How does a binder grip a mostly helical surface where carboxylates and basic groups lie right beside an aromatic ring and aliphatic side chains? Covering the greasy parts is favorable, but any charge buried along with them loses its water and needs a new partner. This was the problem posed by a site on an Lrp/AsnC family transcriptional regulator from Rhodosalinus.

The target sequence, possibly one domain of the protein: MSTLVFVQLRCKPGTTYQVAEEIVLREIQSELYSTSGEWDLLMKLYIPEGEDVGKFINEKVLDIPGIERSLTTLTFKVF

The starting antibody Fv: VH: EVQLVESGGVLVKPGGSLKLSCAASGFIISKAAMSWVRQTPEKRLEWVATILIVGGVQYYTDDVKGRFTVSRDNARNNLFLQMSHLRSEDTGIYYCSRRGPYGGMDFWGRGTTLTVSS VL: DIQMTQSPTSLSVSVGETVTITCRISENIQKWLAWYQQKEGKSPQLLVYAADKLEDGVPSRFSGSGSGTQYSLKINSLQSEDFGNYYCQHSYNYPLTFGGGTKVEIK

A model of the two together, with the target as the first chain:
Amino acid sequence: MSTLVFVQLRCKPGTTYQVAEEIVLREIQSELYSTSGEWDLLMKLYIPEGEDVGKFINEKVLDIPGIERSLTTLTFKVF
Amino acid sequence: EVQLVESGGVLVKPGGSLKLSCAASGFIISKAAMSWVRQTPEKRLEWVATILIVGGVQYYTDDVKGRFTVSRDNARNNLFLQMSHLRSEDTGIYYCSRRGPYGGMDFWGRGTTLTVSS
Amino acid sequence: DIQMTQSPTSLSVSVGETVTITCRISENIQKWLAWYQQKEGKSPQLLVYAADKLEDGVPSRFSGSGSGTQYSLKINSLQSEDFGNYYCQHSYNYPLTFGGGTKVEIK
């Protein structure tokens, strides 16, 4: 089974659209939103079965220019 | 399969206006980051403009800001470059191109030639 | 704007020789670099993306390498169809910029 995670991204000023564009081009996300507050983007995605969550995020997301910080939230149960 | 066909390039006098078109087939243009790139008579490649998927945000090289507008017609799967206040330095072959993931422009059209001359 | 210095400007080589083209860049672009080939009278074609990944359909005699501020395109055992112009391009941020090009021609 794939693993559902949420990733929040803080982007360098002026780069949020470029970061979002790359995520969309890589077709990583199930959903992607711009958000107010401390974080600029909220991404919902499913990690493929058998993949290491940390490795997948590091290799597929965090190499995108413009990302300053990230927070990955694992999920355990859907109610 | 994927094709990009530019059109509209002609001889124009300095100060003139022109709209270039790029017809896309084999993919949905609204799901791609699309760019215009020009090639000068000296064979240099210069990026001109890009329109993003997200938000339809547009970026331009500095010397065309305020003079050129990139846009697309999603219903007809076309990309456009509206140009005004044309200068001799705008002379070149104009390509439309598609940006893939990780930055490469993976498809280029055949180009359309613009000449700006008195 | 990110400055890109491509060298050499031209090469005169024979079929079968190995060619290396270098792109030096004014700041670290974290491997967001592409290489293009343009044959006479044709539009550019993507050879390499992400500094070292070969585009589908490109012969394995082409390879890209490098990191940070310096990148190279290598053509092992150059073939007659490889003559033409080569360009590097960064996509790290906007504006996008190209190298000045390298003309590879028959000796």
């Amino acid at each position: 089974m794939s693993t559902l995670v949420f990733v929040q991204l803080r982007c360098k000023p002026g780069t949020t659209y470029q970061v979002a564009e790359e995520i969309v081009l890589r077709e990583i996300q199930s959903e992607l939103y711009s958000t107010s507050g401390e974080w600029d983007l909220l991404m919902k995605l499913y990690i493929p079965e058998g993949e290491d969550v940390g490795k997948f995020i590091n290799e597929k997301v965090l190499d995108i220019p413009g990302i300053e910080r990230s927070l990955t939230t694992l999920t355990f149960k859907v109610f | 399969e994927v094709q990009l066909v530019e059109s509209g390039g002609v001889l124009v006098k300095p100060g003139g206006s022109l709209k270039l078109s790029c017809a896309a087939s084999g993919f949905i243009i609204s799901k791609a980051a699309m760019s215009w790139v020009r090639q000068t008579p000296e064979k240099r490649l210069e990026w001109v403009a890009t329109i993003l998927i997200v938000g339809g945000v547009q970026y331009y090289t500095d010397d065309v800001k305020g003079r050129f507008t990139v846009s697309r017609d999603n219903a007809r799967n076309n990309l456009f470059l509206q140009m005004s206040h044309l200068r001799s330095e705008d002379t070149g072959i104009y390509y439309c191109s598609r940006r893939g993931p990780y930055g490469g422009m993976d498809f280029w059209g055949r180009g359309t030639t613009l000449t700006v001359s008195s | 704007d990110i400055q890109m210095t491509q060298s050499p400007t031209s090469l005169s080589v024979s079929v079968g020789e190995t060619v290396t083209i270098t792109c030096r860049i004014s700041e670290n672009i974290q491997k967001w670099l592409a290489w293009y080939q343009q044959k006479e009278g044709k539009s550019p074609q993507l050879l390499v993306y992400a500094a070292d990944k070969l585009e589908d359909g490109v012969p394995s005699r082409f390879s890209g390498s490098g990191s940070g501020t310096q990148y190279s395109l290598k053509i092992n055992s150059l073939q007659s169809e490889d003559f033409g112009n080569y360009y590097c391009q960064h996509s790290y941020n906007y504006p996008l910029t190209f190298g000045g090009g390298t003309k590879v021609e028959i000796k």

Residues marked HC or LC belong to the antibody's heavy or light chain, numbered sequentially along each, and unmarked residues belong to the target. Every structure and every change in binding described here was computed, and none was checked by experiment.

At the start, CDR-H2 lay along the target helix bearing Tyr17, Gln18, Ala20, Glu21, Val24 and Leu25. CDR-H3 met Glu22, Leu25 and Arg26, while the light chain reached Gln18, Glu22 and the loop residue Pro65.

Round 1 combined HC Ala33Gln and HC Leu52Phe. The alanine had only grazed Glu21 and Leu25, and the leucine had rested on Tyr17 and Glu21. The variant was predicted to bind more tightly than the starting design, and both mutations were kept. The glutamine hydrogen-bonded to Glu21 and packed against it and Leu25, the phenylalanine extended its reach to Gln18, and HC Arg99 settled onto Leu25. A new carboxylate partner and broader coverage of the helix could each have helped.

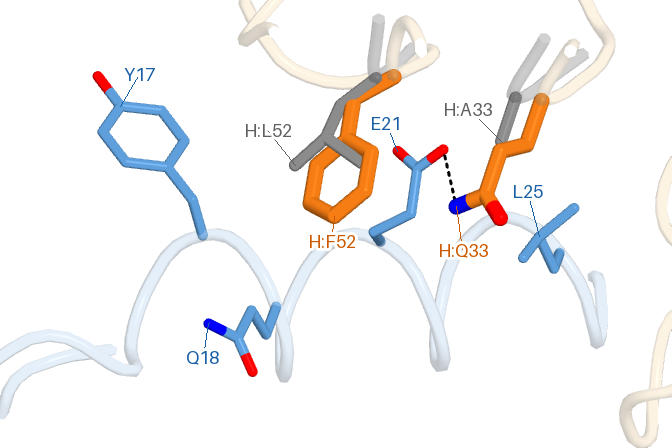
HC Leu52Phe and HC Ala33Gln near Tyr17, Gln18, Glu21 and Leu25, with old side chains gray, new ones orange and target residues blue. Dashes in these pictures mark polar contacts in a single prediction; the text counts only contacts that most of the models share.

Round 2 tried HC Gly100Lys, at a CDR-H3 position with no lasting target contact. The mutant was expected to bind more avidly than the best design so far, and the lysine was carried forward. It made no lasting contact either, so the contacts offered no explanation, although replacing a glycine can stiffen a loop.

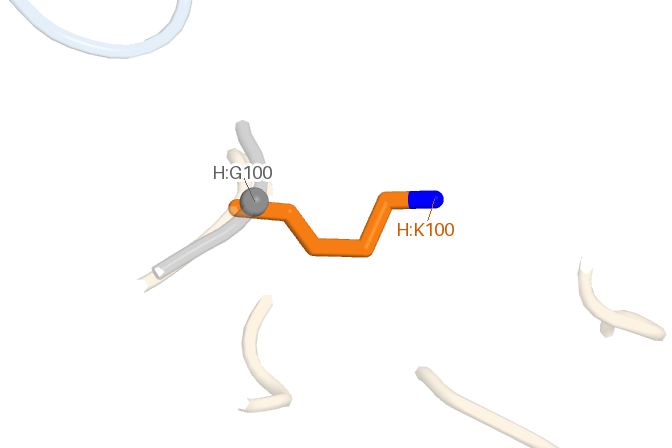
HC Gly100Lys, with no target residue near enough to draw.

Round 3 paired HC Phe52Gly with HC Ile53Thr. The phenylalanine had covered Tyr17, Gln18 and Glu21, while the isoleucine had packed on Glu21, Val24 and Leu25 and given Glu21 a backbone hydrogen bond. This pair yielded a far looser predicted binder than the best design so far. The antibody took a different pose, with the threonine hydrogen-bonding to Leu25, Arg26 and Glu27 and the glycine hardly touching anything. Removing so much nonpolar surface probably unseated the loop.

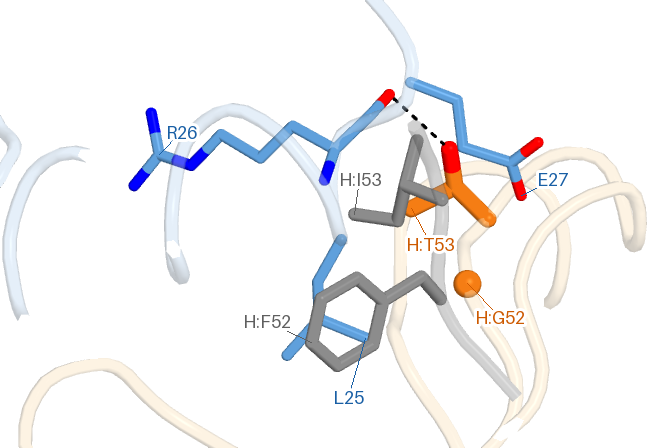
HC Ile53Thr and HC Phe52Gly near Leu25, Arg26 and Glu27, with the old binder superimposed on the new pose.

Round 4 made HC Phe52Leu and HC Arg99Lys. The ring had spanned Tyr17, Gln18 and Glu21, and the arginine had formed a salt bridge with Glu22 while lying on Leu25. Against the target, the variant was predicted to perform worse than the best design so far. The lysine kept the salt bridge but left Leu25, and the leucine fell short of Gln18. Either loss of packing could have been responsible.

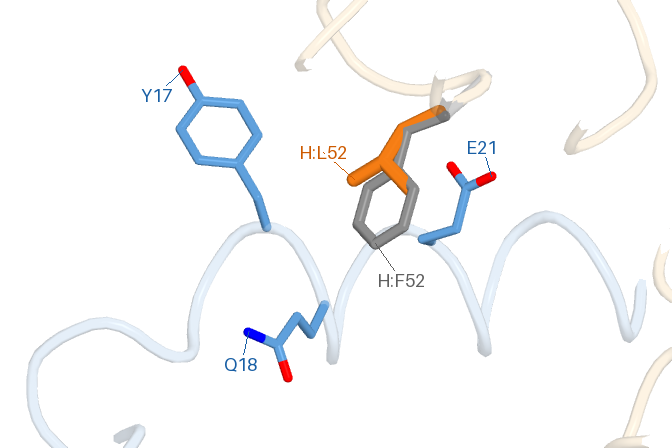
HC Phe52Leu beside Tyr17, Gln18 and Glu21.

Round 5 tested HC Ile28Thr in CDR-H1, where the isoleucine had no steady hold on the target. The computed outcome was no real change in binding, and the mutation was not retained. The threonine also stayed clear of the target, which probably explained the indifference.

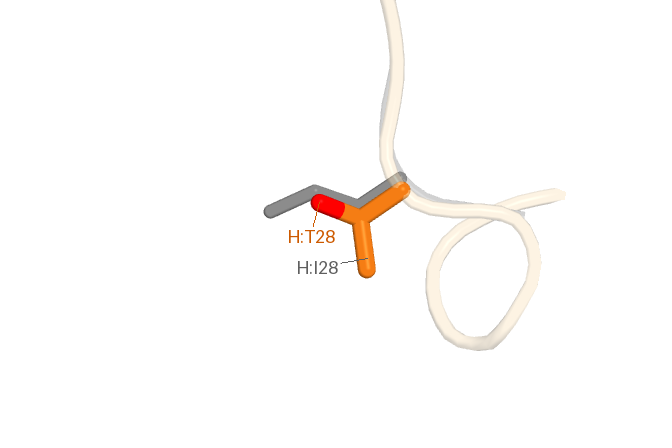
HC Ile28Thr, with no target residue within drawing range.

Round 6 brought together HC Gly55Ile, HC Val57Ala and LC Asn93Gln. The glycine had made no regular contact, the valine had leaned on Tyr17, and the asparagine had brushed Gln18. No effect on affinity was expected, and the best design so far stood. The isoleucine took over Tyr17 as the alanine withdrew, and the glutamine still only brushed Gln18. HC Val54 meanwhile lost Tyr17 and Val24, so gains and losses may have cancelled.

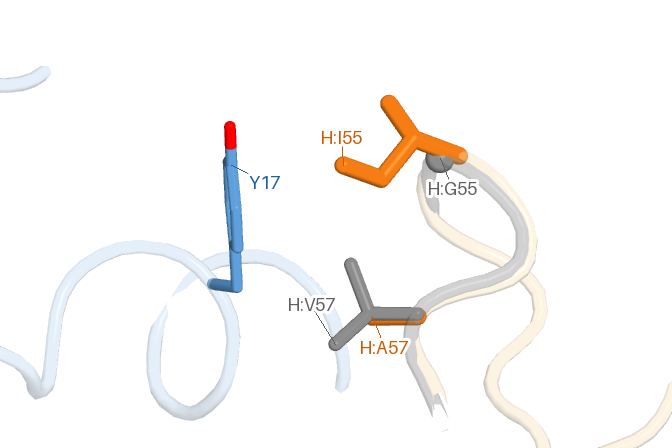
HC Val57Ala and HC Gly55Ile around Tyr17.

Round 7 repeated HC Gly55Ile and HC Val57Ala, now with HC Arg99Gly. As before, position 55 had been free and the valine on Tyr17, while the arginine had engaged Glu22 and Leu25. The variant was predicted to bind more tightly than the best design so far, and all three mutations were adopted. The isoleucine again replaced the valine on Tyr17, and HC Val54 lost that ring but this time kept Val24. The glycine just skimmed Leu25, and the salt bridge was gone. Perhaps that ion pair had not repaid the cost of shedding water. The comparison with round 6 pointed toward HC Arg99Gly, but the absence of LC Asn93Gln left the credit uncertain.

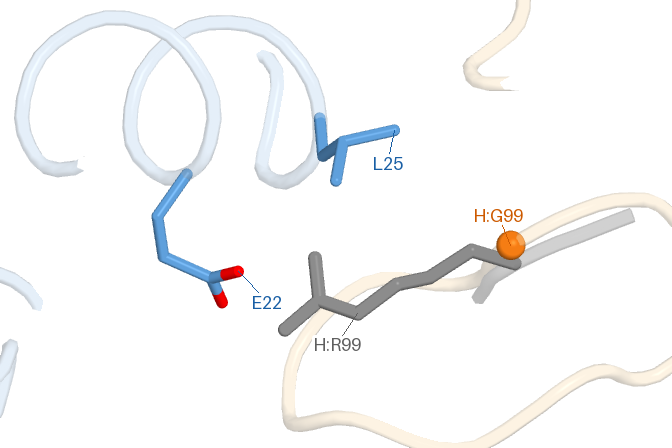
HC Arg99Gly near Glu22 and Leu25.

Round 8 introduced HC Val54Lys and LC Tyr94Leu. The valine had sat against Ala20, Glu21 and Val24, its backbone hydrogen-bonded to Glu21, and the tyrosine had packed on Gln18. The mutant was expected to bind far less avidly than the best design so far. No reliable pose emerged, so new contacts could not be read. A long, charged chain may have suited the small nonpolar patch poorly, but losing the tyrosine could also have mattered.

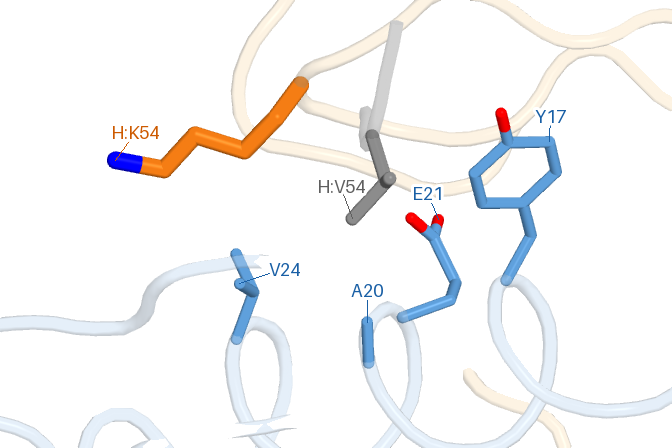
HC Val54Lys near Tyr17, Ala20, Glu21 and Val24, with the variant overlaid on the earlier design's pose.

Round 9 changed that same valine, nestled against Ala20, Glu21 and Val24, by HC Val54Trp alone. The result was a much looser predicted binder than the best design so far. The indole touched the same residues, but the backbone hydrogen bond to Glu21 disappeared, as did the hydrogen bond and packing between HC Gln33 and Glu21. Its bulk probably pushed the carboxylate and its partners apart.

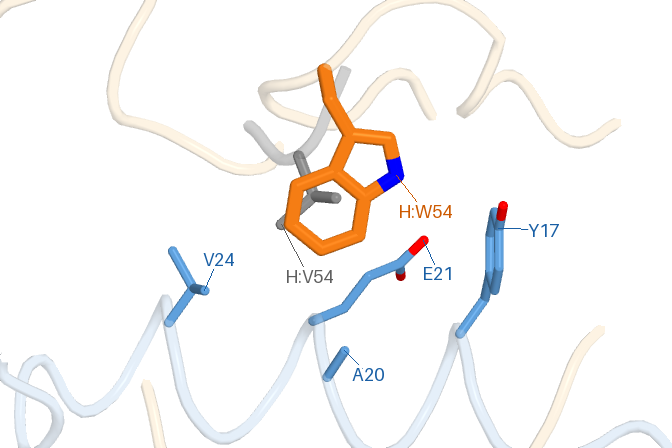
HC Val54Trp near Tyr17, Ala20, Glu21 and Val24, with the old binder overlaid on the new pose.

Round 10 combined HC Gln33Thr and HC Tyr59Ser. The glutamine had hydrogen-bonded to Glu21 and packed on it and Leu25. The tyrosine, originally hydrogen-bonded to Gln18, by now only grazed Tyr17 and Gln18. In the model, the variant performed worse against the target than the best design so far. The threonine held Glu21 but missed Leu25, and the serine made no steady contact. Although HC Val54 regained Tyr17, the shorter side chains presumably covered too little.

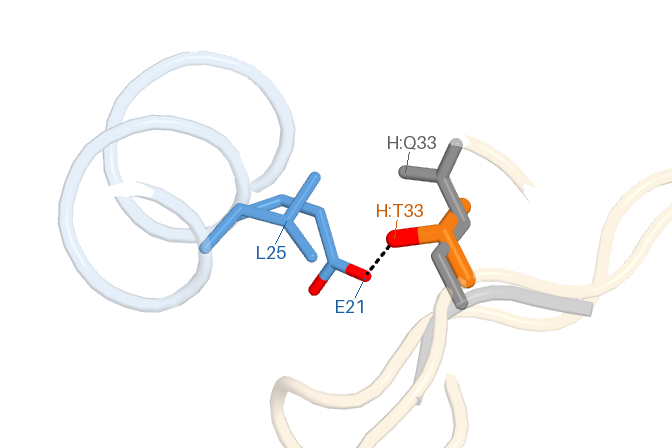
HC Gln33Thr beside Glu21 and Leu25.

Round 11 tried HC Ile55Arg with HC Tyr102Gly. The isoleucine had rested on Tyr17, and the tyrosine had lain against Arg26 with a backbone hydrogen bond to Glu22. The predicted outcome was a loss of binding. The arginine still packed on Tyr17 and the glycine kept the backbone bond, but the Arg26 contact vanished. Aromatic rings pair well with guanidinium groups, making this a plausible cause, though the new charge at position 55 may have contributed.

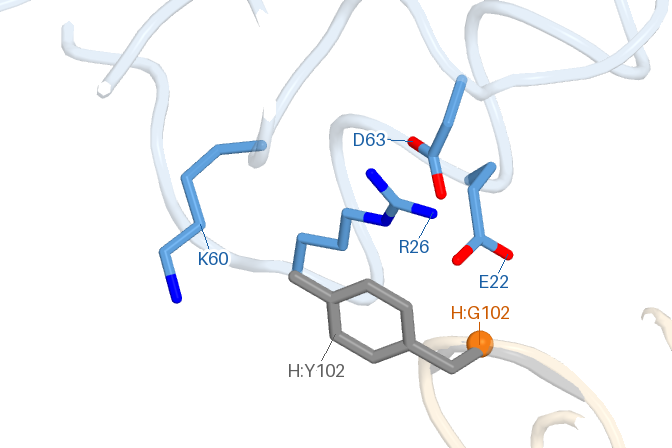
HC Tyr102Gly near Glu22, Arg26, Lys60 and Asp63.

Round 12 made HC Phe52Leu, HC Lys100Val and LC Gln30Asn. The phenylalanine had covered Tyr17, Gln18 and Glu21, the lysine had come to graze Leu25, and the glutamine had stood apart from the target. The expected effect on affinity was strongly detrimental. The leucine retained only Glu21, and the asparagine stayed out of contact. New packing by the valine on Leu25 and by HC Val54 on Tyr17 evidently did not compensate. As in round 4, losing the ring was a suspect, though never tested alone.

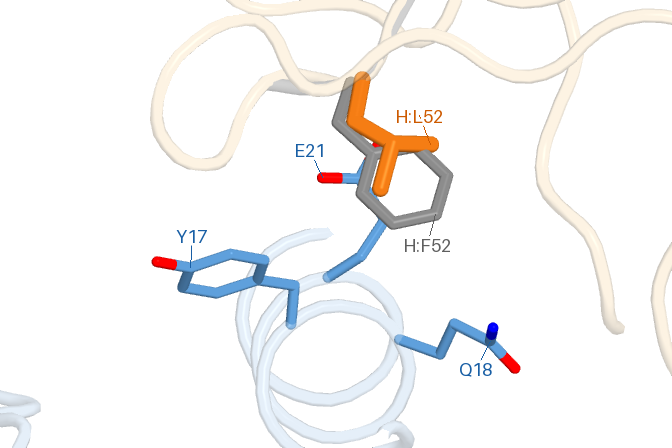
HC Phe52Leu alongside Tyr17, Gln18 and Glu21.

Round 13 enlarged the ring lying over Tyr17, Gln18 and Glu21 with HC Phe52Trp. This variant was predicted to bind far less tightly than the best design so far. The tryptophan kept those contacts and HC Val54 recovered Tyr17, but HC Gln33 no longer packed on Glu21, nor LC Tyr94 on Gln18. The larger ring seemed to hold its place at its neighbors' expense.

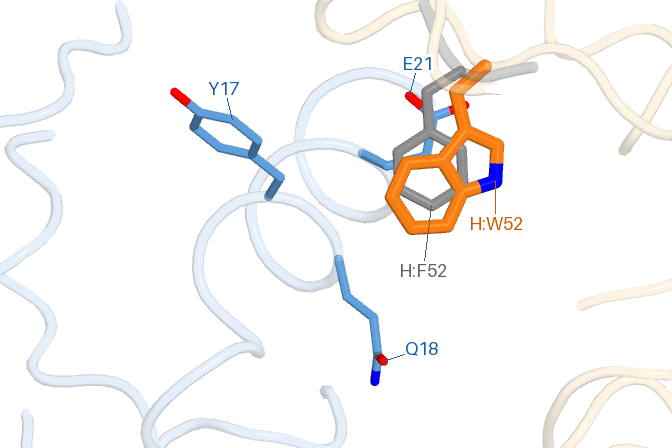
HC Phe52Trp against Tyr17, Gln18 and Glu21.

Round 14 paired HC Ile53Leu with HC Tyr102Arg. The isoleucine had packed on Glu21, Val24 and Leu25 and the tyrosine on Arg26, with backbone bonds to Glu21 and Glu22 respectively. The mutant was expected to bind much less avidly than the best design so far. The leucine reproduced the old contacts, although HC Gln33 lost its packing on Glu21. The arginine kept the backbone bond but placed a positive charge near Arg26 and Lys60. Repulsion was the likeliest cause, though the leucine could not be cleared.

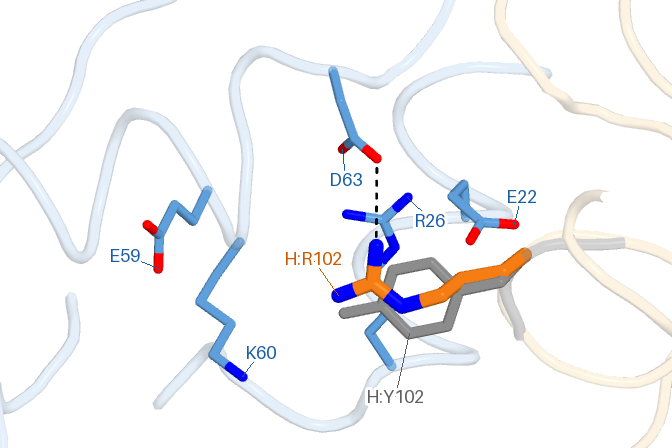
HC Tyr102Arg among Glu22, Arg26, Glu59, Lys60 and Asp63.

Round 15 tested HC Tyr59His, replacing a ring in light contact with Tyr17 and Gln18. It gave a looser predicted binder than the best design so far. The histidine had no steady contact, while LC Tyr92 gained a backbone hydrogen bond to Gln18. Together with the serine in round 10, this suggested that the tyrosine mattered more than its slight contacts implied.

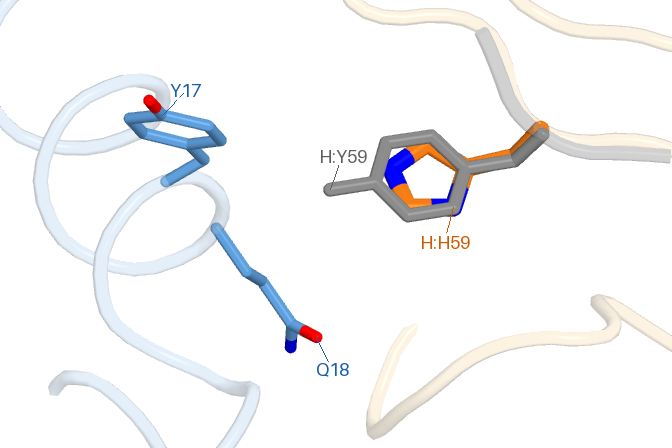
HC Tyr59His near Tyr17 and Gln18.

Round 16 combined HC Ile55Phe and LC Tyr92Lys, whose original side chains had packed on Tyr17 and Pro65 respectively. Against the target, the variant was predicted to perform far worse than the best design so far. The complex could not be modelled with confidence. Aromatic faces stack well on proline, so the lysine may have forfeited a useful anchor, but the phenylalanine could also have been at fault.

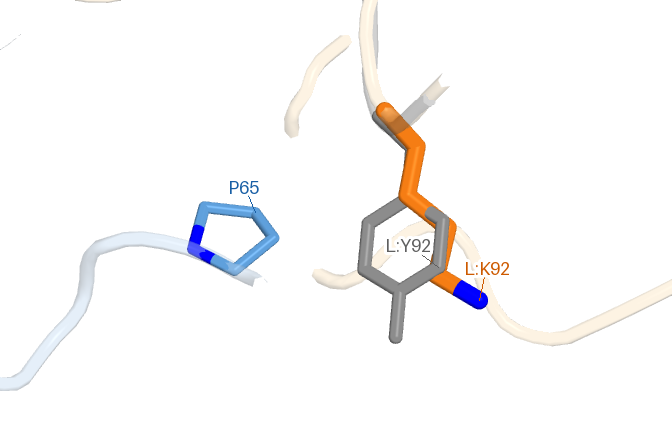
LC Tyr92Lys near Pro65, with the variant superimposed on the earlier design's pose.

Round 17 made HC Phe52Trp, HC Ile55Phe and LC Tyr92Leu. The old residues had covered, in turn, Tyr17 with Gln18 and Glu21, Tyr17 alone, and Pro65. The computed outcome was a large loss of binding. Both new rings kept their predecessors' contacts, but the leucine let go of Pro65. As in round 13, HC Gln33 lost its packing on Glu21 and LC Tyr94 on Gln18, so the tryptophan may have accounted for much of the decline.

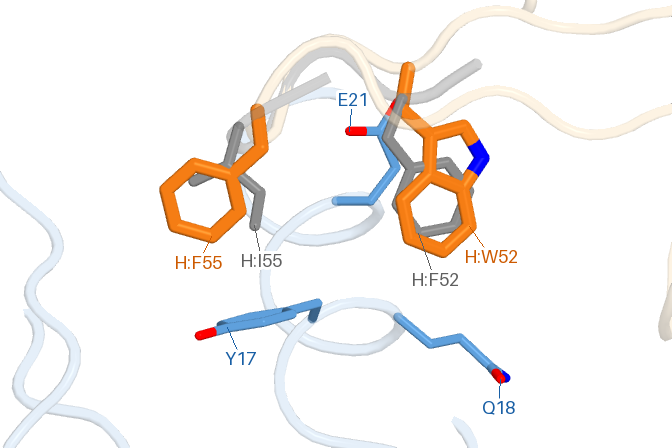
HC Phe52Trp and HC Ile55Phe beside Tyr17, Gln18 and Glu21.

Round 18 introduced HC Ile53Arg, HC Gly99Ser and LC Tyr94Gln. The isoleucine had gripped Glu21, Val24 and Leu25, the glycine had skimmed Leu25, and the tyrosine had rested on Gln18. The predicted effect on affinity was severely detrimental, and no trustworthy pose was found. A charge against Val24 and Leu25 would be costly, but the three mutations could not be separated.

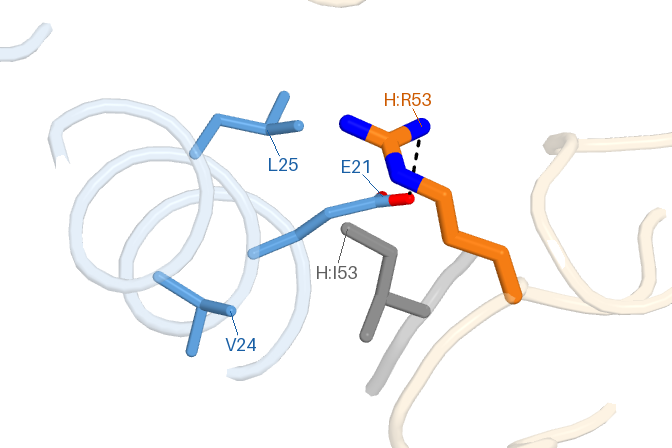
HC Ile53Arg near Glu21, Val24 and Leu25.

The best design overall was the one from round 7, carrying HC Ala33Gln, Leu52Phe, Gly55Ile, Val57Ala, Arg99Gly and Gly100Lys. It was predicted to bind far better than the start, with a confidently modelled interface.

Its sequence: VH: EVQLVESGGVLVKPGGSLKLSCAASGFIISKAQMSWVRQTPEKRLEWVATIFIVIGAQYYTDDVKGRFTVSRDNARNNLFLQMSHLRSEDTGIYYCSRGKPYGGMDFWGRGTTLTVSS VL: DIQMTQSPTSLSVSVGETVTITCRISENIQKWLAWYQQKEGKSPQLLVYAADKLEDGVPSRFSGSGSGTQYSLKINSLQSEDFGNYYCQHSYNYPLTFGGGTKVEIK

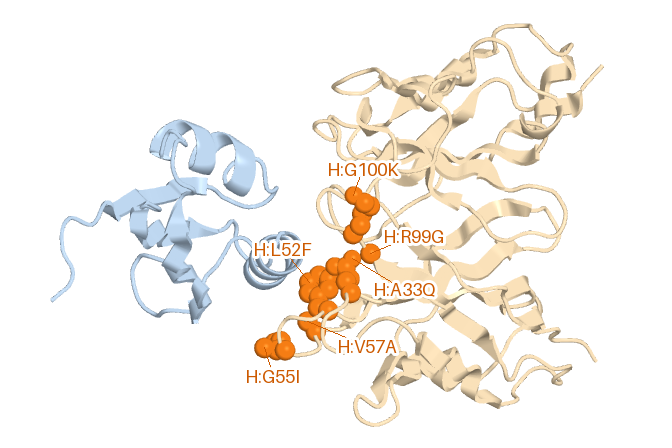
The whole final complex, with the target pale blue, the binder pale orange and side chains that differ from the start as orange spheres.

The predictions favored a binder that surrounded Glu21 with hydrogen bonds, from the side chain of HC Gln33 and the backbones of HC Ile53 and HC Val54, while covering the nearby helix with closely fitted nonpolar groups. That meant phenylalanine at HC 52, isoleucine at HC 53, a compact valine at HC 54 and isoleucine on Tyr17 at HC 55. Around this core, HC Pro101 covered Leu25 and Arg26, and LC Trp32 covered Glu22 and Pro65. The better designs kept tyrosine at HC 102 for Arg26, LC 92 for Pro65 and LC 94 for Gln18, though none was tested alone, and also at HC 59. Lysine was preferred to glycine at HC 100 for reasons the contacts did not reveal, and the salt bridge from HC 99 to Glu22 proved dispensable in the models.

The clearest thing to avoid was tryptophan at HC 52 or HC 54. With less certainty, the predictions also disfavored shrinking HC 52, putting charge against the Ala20, Val24 and Leu25 patch, and bringing a cation close to Arg26 and Lys60.